# Mutating a nanobody against a T9SS sorting domain

The target is a T9SS type A sorting domain-containing protein from Hymenobacter siberiensis, and the sequence used here may be just one domain of it.

Target sequence: MSRSNAAAQPATEAYPNPVDERINLPAATGPYTFYDGHGQAVREGKTARVLDTRKLPDGLYYLVHQDASGRAVRQAIEVKH

The binder is a nanobody (VHH) of 115 residues.

Starting sequence: EVQLVESGGGLVQAGESLRLSCAASGSLEDMIFIGWYRQPPGKQREGVAAINFDGRTKYAESVKGRFAISKANAKNTVYLQMNSLRPEDTAVYYCKVLLLRRSYWGQGTQVTVSS

Computed backbone of the complex, before any changes:
């Protein structure tokens, strides 16, 4: 079961999902954390536009980042190679 | 702040069932996932089952078809229904929640399955 067809929020959703190699974050995002399925941060930073997922195992991950107003946004991301 | 309290563990015979509860004190509104982990004797803690903020569930391969996770939002409680228990399921079972900025663990509840 994947997170599909959710009402898209293009300014806040990262893509593609599922992802093979690279996730594009909404432009000019603030702090973000990318968690594995067990809640361990596998990527984090103050800003990013692209996250490299090539070396991450297949599975469900969680991206926490911010929308334009600074409100925390969470997104389930499937990594699939 | 969230506190998690597990209950429902005990000693059972192989093939029997148990239902674990994880009661949360505090809001789960910002939950990313909540789930169950276990630590078998002499082994590292491993994931068992989880439910995401979007309702999606995940299970360890070894428990698929036997265990079911559910969440009662009105009671702020997560359950793990464990059917067809095996001696290999013997472990301390822990509840874990990941919120937006931090995670919390419960103290654990012992499940012992005798043959």
């Amino acid at each position: 079961m994947s997170r599909s067809n959710a009402a898209a929020q293009p300014a806040t959703e990262a893509y593609p999902n599922p992802v093979d190699e690279r996730i594009n974050l909404p432009a000019a995002t603030g702090p973000y954390t990318f968690y594995d399925g067990h809640g361990q941060a596998v990527r984090e930073g103050k800003t990013a536009r692209v996250l490299d997922t090539r070396k991450l195992p297949d599975g469900l991950y969680y991206l926490v980042h911010q929308d334009a107003s600074g409100r925390a946004v969470r997104q389930a991301i499937e990594v699939k190679h | 702040e969230v506190q998690l309290v597990e209950s429902g563990g005990g000693l059972v015979q192989a093939g029997e069932s148990l239902r674990l509860s994880c009661a949360a004190s505090g809001s789960l509104e910002d939950m990313i996932f909540i789930g169950w982990y276990r630590q078998p004797p002499g082994k590292q803690r491993e994931g068992v089952a989880a439910i995401n903020f979007d309702g999606r569930t995940k299970y360890a391969e070894s428990v698929k078809g036997r265990f079911a996770i559910s969440k009662a939002n009105a009671k702020n409680t997560v359950y793990l229904q464990m059917n067809s228990l095996r001696p290999e399921d013997t472990a301390v079972y822990y509840c874990k929640v990941l919120l937006l900025r931090r995670s919390y663990w419960g103290q654990g509840t012992q499940v012992t399955v005798s043959s």

The site on the target combines strand residues, including Y35, L60, Y62, V64, A72, R74 and A76, with a loop running from G37 through H38 and G39 to Q40. Residues are numbered sequentially along each chain, not by an antibody scheme. All structures and binding effects here are computed rather than measured, so they could be mistaken.

In the starting nanobody's CDR1, the backbones of E29 and M31 hydrogen-bond to target R74, I32 rests against target Y35, Y62 and V64, and F33 covers target H38, G39 and Y62. In CDR2, N52 hydrogen-bonds to target Y62, F53 lies along target R74, Q75 and A76, and R56 meets target L60. In CDR3, L98 contacts target Y35, and L100 contacts target V64 and R74. Framework Y37 and CDR3 K96 both hydrogen-bond to target H38, the latter to its backbone. Each variant is built on and compared with the baseline, the best design so far.

1. Relative to the starting baseline, D30G+L98E is predicted to bind far worse. Binder D30 only grazes target R74, while binder L98 sits against target Y35. The variant has no reliable modelled pose, so its contacts are unknown. Placing a charged carboxylate where leucine meets an aromatic ring is a plausible cost, though glycine could also loosen CDR1.

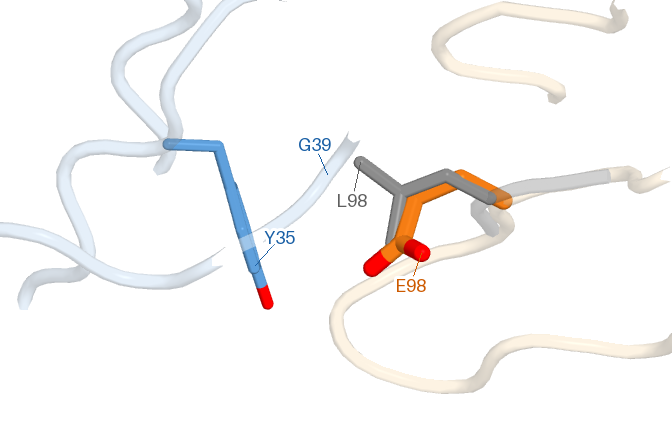
L98E is overlaid on the earlier pose near target Y35 and G39, with the old side chain gray, the new one orange and target residues blue. The close-ups each come from a single predicted structure, whose polar contacts are dashed; some don't hold up in repeat predictions, and the text doesn't count them.

2. Swapping in I32L+F33I is predicted to leave the nanobody a much weaker binder. Both original CDR1 residues lean on target Y62, and between them they also cover target Y35, H38, G39 and V64. The replacements cannot be placed with confidence. Since both are still hydrophobic, the loss suggests that shape matters here as well as greasiness.

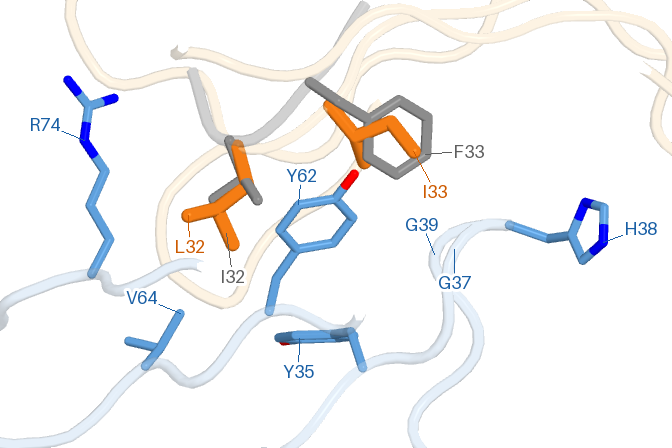
I32L+F33I is shown with target Y35, H38, Y62, V64 and R74.

3. Once F53K+R56L is introduced, the nanobody is expected to bind far more weakly. The mutations replace the ring lying along target R74, Q75 and A76 and shorten the side chain on target L60. No dependable pose emerges, but lysine would give up aromatic packing and bring a positive charge near target R74, which may explain the loss.

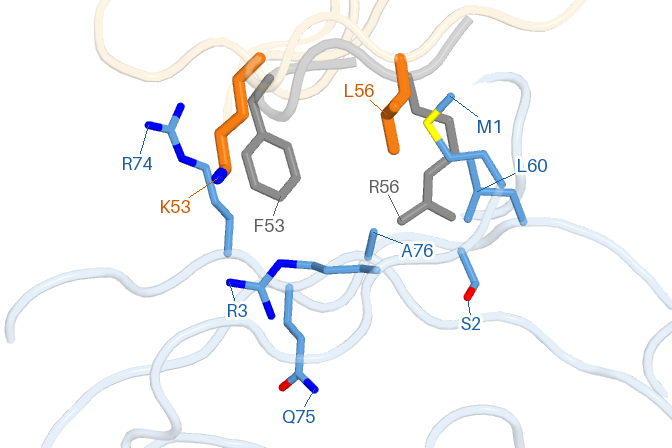
F53K+R56L is overlaid on the earlier pose near target L60, R74, Q75 and A76.

4. For mutant F33R+R101I, predicted binding is greatly diminished. Binder F33 spans target H38, G39 and Y62, whereas binder R101 hardly reaches target Y35. The new arrangement is too uncertain to read. The likelier culprit is the long, charged arginine entering a well-packed spot, although the two mutations are not separated.

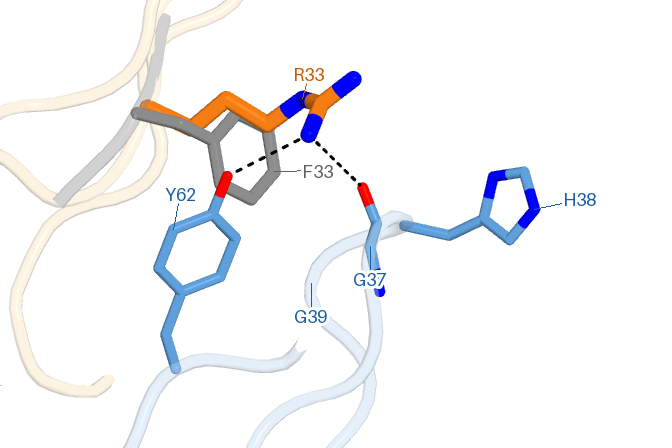
F33R is shown with target G37, H38, G39 and Y62.

5. Applied to the baseline, N52D+R101F is predicted to favor binding. Binder D52 keeps asparagine's hydrogen bond and packing with target Y62. In CDR3, F101 settles on target V64 and A72, small nonpolar residues that should suit a phenyl ring better than arginine. Binder F33 also gains target G37, and binder F53 trades target A76 for Y62. The added hydrophobic contact is an appealing explanation, but credit belongs to the pair, and both are carried forward.

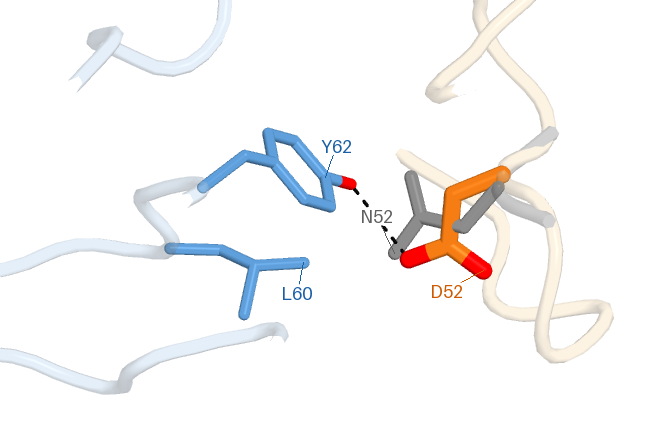
N52D is shown with target L60 and Y62.

6. Relative to the new baseline, I32R+D52G+D54E is computed to bind far worse. Beforehand, binder I32 touches target Y35 and Y62, binder D52 hydrogen-bonds to target Y62, and binder D54 just brushes target A76. With no trustworthy pose for the variant, one can only infer that arginine fits poorly against the two tyrosines, perhaps compounded by loss of the hydrogen bond.

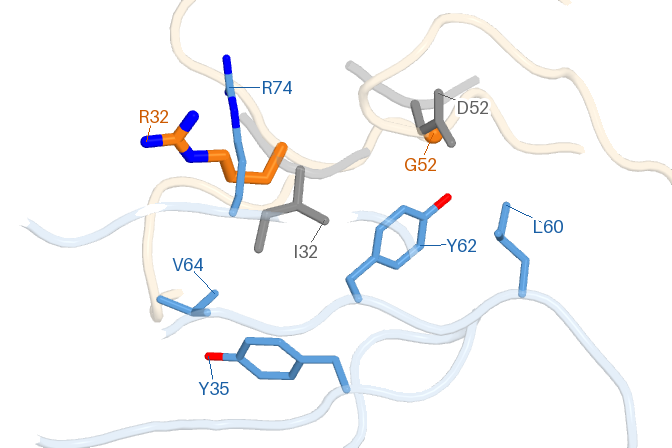
I32R+D52G is overlaid on the earlier pose near target Y35, L60, Y62, V64 and R74.

7. Swapping in D52V+L99S is expected to leave a weaker binder. Binder V52 still touches target Y62 but cannot hydrogen-bond to its hydroxyl, which may account for the decline. Binder position 99 goes from a marginal contact with target Y35 to nothing steady. Binder F33 also loses target G37, and binder F53 shifts from target Y62 back to A76.

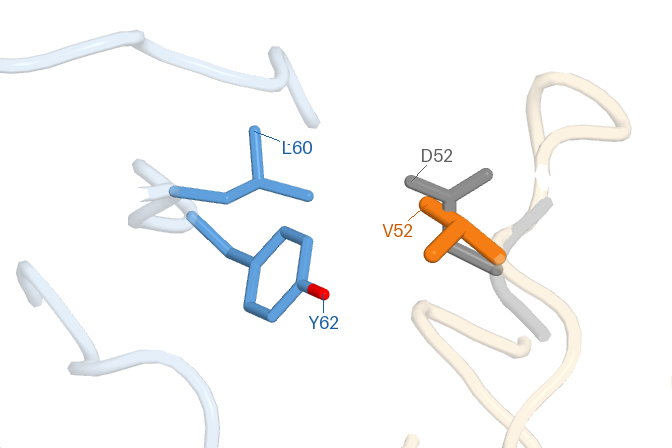
D52V is shown with target L60 and Y62.

8. Once D54P+L100Y is introduced, predicted binding becomes neither appreciably tighter nor weaker. Binder P54, like the aspartate, only skims target A76. Binder Y100 retains leucine's backbone hydrogen bond to target Y35 and its contacts with target V64 and R74, and adds target A72. Binder F53 regains target A76. Extra contacts evidently need not bring a gain, and the baseline stays.

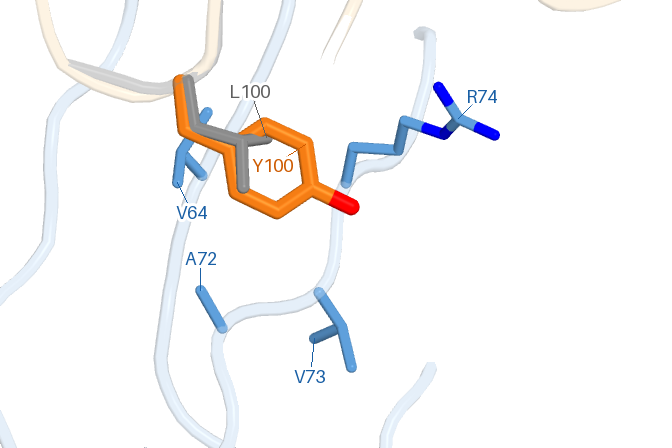
L100Y is shown with target V64, A72, V73 and R74.

9. For mutant M31R+F33L, computed binding is diminished. Binder position 31 holds target R74 through its backbone, and arginine preserves that bond. Binder L33 keeps target H38 and Y62 but misses target G37 and G39, while binder Y37 moves its hydrogen bond to the backbone of target H38. Thinner coverage of the loop may be responsible, as may a new positive charge near target R74.

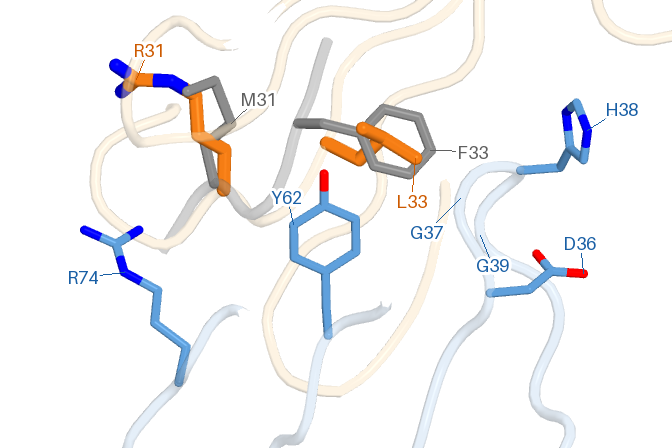
M31R+F33L is shown with target G37, H38, G39, Y62 and R74.

10. Applied to the current baseline, the earlier pair I32L+F33I strongly disfavors predicted binding. This time the contacts can be read. Binder L32 keeps target Y35 and picks up target V64 and R74, but leaves target Y62. Binder I33 retains only target Y62, abandoning target G37, H38 and G39, and binder Y37 loses its hydrogen bond to target H38. The nanobody seems to release much of the loop with nothing to take over.

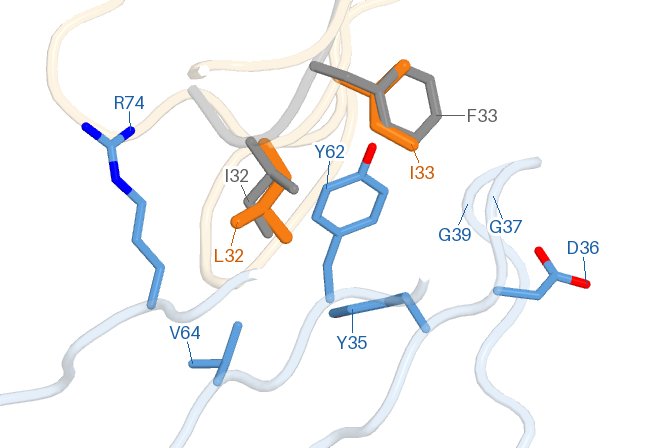
I32L+F33I is shown with target Y35, G37, G39, Y62, V64 and R74.

11. Relative to the baseline, F33V+K58T is predicted to bind better. Binder V33 also keeps only target Y62, but T58 in CDR2 now nestles against target G37 and H38, which lysine scarcely reached. Binder Y37 packs against target H38 and switches its hydrogen bond to that residue's backbone, and binder K96 bonds to the backbone of target G39. Binder E29 loses its bond to target R74, and binder I32 leaves target Y35. A small residue at binder position 33 may therefore work when others hold the loop. Both mutations join the baseline.

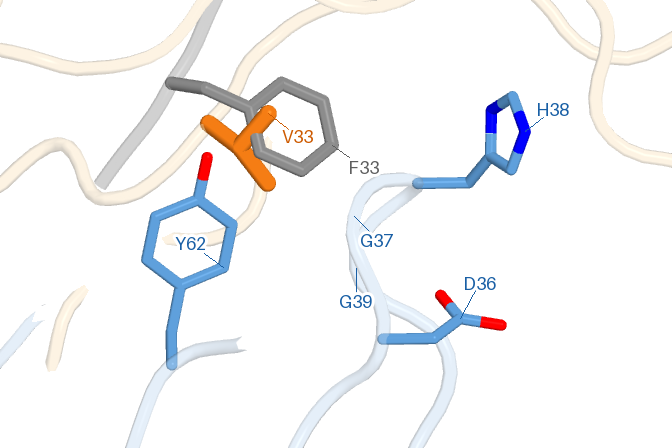
F33V is shown with target D36, G37, H38, G39 and Y62.

12. Swapping in F53S+L98I is predicted to leave a weaker binder. Binder F53 lies against target Y62 and R74, whereas serine makes no lasting contact. Binder I98 touches target Y35 and G39 just as leucine does. Binder Y37 gains a hydrogen bond to the backbone of target Q40, and binder L100 reaches target A72, but these apparently fail to make up for the missing ring.

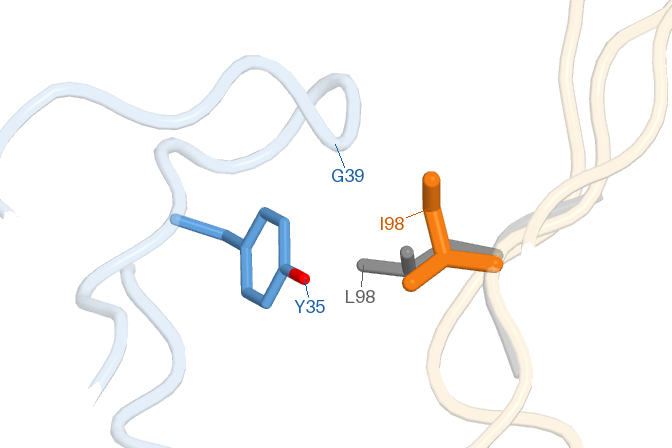
L98I is shown with target Y35 and G39.

13. Once R56I+L100Y+F101T is introduced, the modelled nanobody becomes a weaker binder. Binder I56 maintains the contact with target L60. Binder position 100 moves from target V64 to A72 and R74, and binder T101 loses phenylalanine's hold on target A72. Since L100Y is tolerated in variant 8, suspicion leans toward F101T, though nothing isolates it.

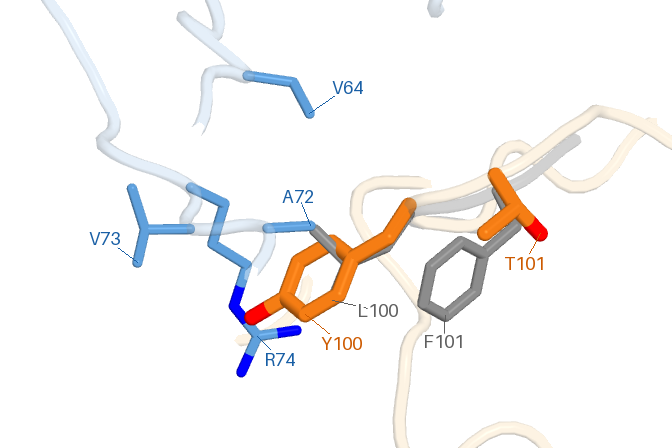
L100Y+F101T is shown with target V64, A72, V73 and R74.

14. For mutant I32W+F53Q, expected binding is diminished. Binder W32 keeps target Y62 and R74 and adds target V64, while binder Q53 exchanges packing on target Y62 and R74 for a hydrogen bond to the latter. Binder M31 loses its backbone bond to target R74 and binder L98 leaves target G39, although CDR3 gains contacts with target Y35 and V64. Tryptophan may displace CDR1, and a polar bond may be a poor substitute for the phenyl ring.

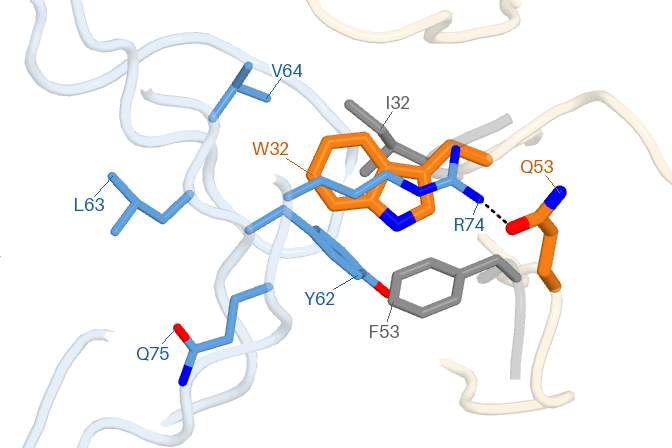
I32W+F53Q is shown with target Y62, V64, R74 and Q75.

15. Applied to the baseline, M31L+I32V+G55D is predicted to favor binding. Binder L31 preserves the backbone bond to target R74, binder V32 still meets target Y62 and R74, and binder position 55 has no steady contact before or after. Elsewhere, binder L100 gains target A72 and binder L98 loses target G39. These small shifts do not clearly explain the improvement. All three mutations are carried forward.

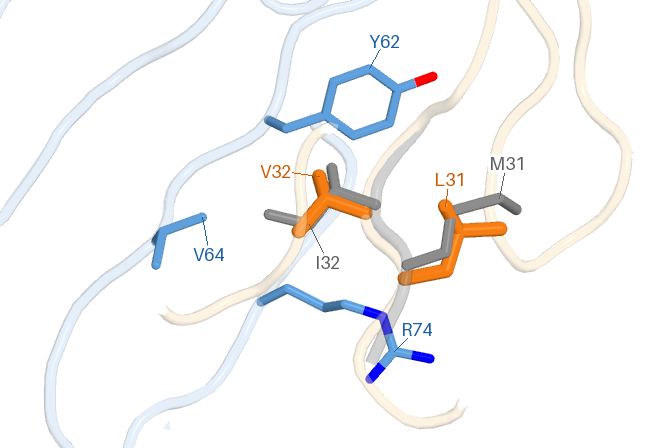
M31L+I32V is shown with target Y62, V64 and R74.

16. Relative to that baseline, D52G+R56L is expected to bind about the same. Binder G52 gives up the hydrogen bond and nearly all contact with target Y62, but binder D54 now bonds to that tyrosine, which may compensate. Binder L56 rests on target L60 as arginine does, suggesting that this contact needs no charge. Binder V32 moves from target R74 to V64, which binder L100 also reaches. Neither mutation is kept.

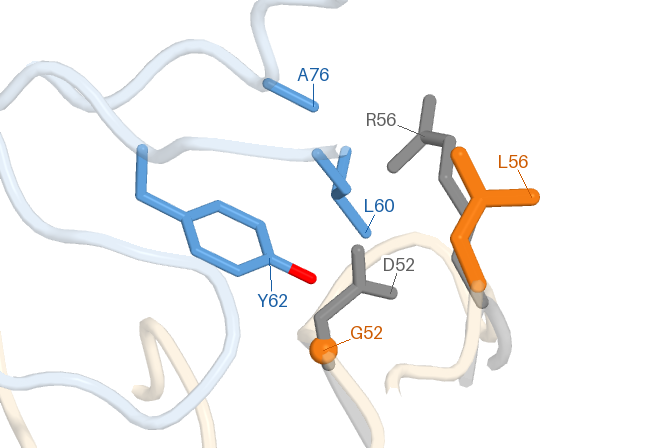
D52G+R56L is shown with target L60, Y62 and A76.

The best design overall is variant 15, which carries M31L+I32V+F33V+N52D+G55D+K58T+R101F. It is predicted to bind far better than the starting nanobody, and its interface is modelled with confidence.

Final sequence: EVQLVESGGGLVQAGESLRLSCAASGSLEDLVVIGWYRQPPGKQREGVAAIDFDDRTTYAESVKGRFAISKANAKNTVYLQMNSLRPEDTAVYYCKVLLLFRSYWGQGTQVTVSS

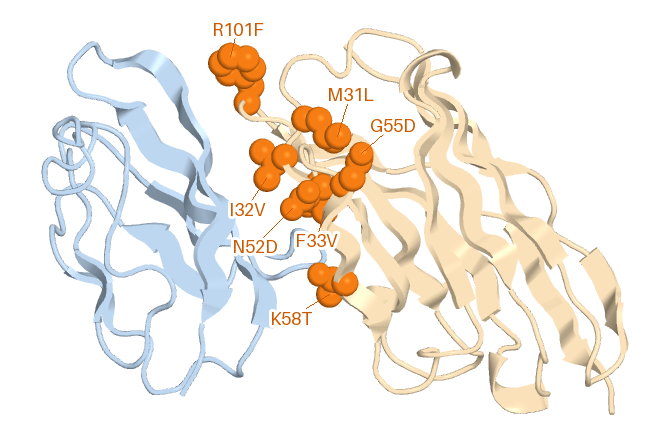
The final complex is shown with the target pale blue, the binder pale orange and the side chains that differ from the start as orange spheres.

The predictions favor a binder that surrounds target Y62. Compact hydrophobic residues at binder positions 32 and 33 touch its ring, an aspartate at 52 supplies a hydrogen bond (which D54 may be able to take over), and phenylalanine at 53 bridges it to target R74. The binder backbone at position 31 also holds target R74. On one flank, binder Y37, T58 and K96 grip the target's loop through close packing and hydrogen bonds to its backbone. Nonpolar CDR3 residues complete the interface, with L98 on target Y35, L100 on target A72, V73 and R74, and F101 on target A72. Binder position 56 appears to accept arginine or leucine against target L60.

The predictions discourage charged residues at binder positions 32, 33 and 98, removal of the ring at 53 or 101, and shrinking position 33 without other support for the target's loop. Variants with leucine or tryptophan at binder position 32 also fare poorly. Because every variant combines mutations, each of these preferences is an inference from the overall pattern.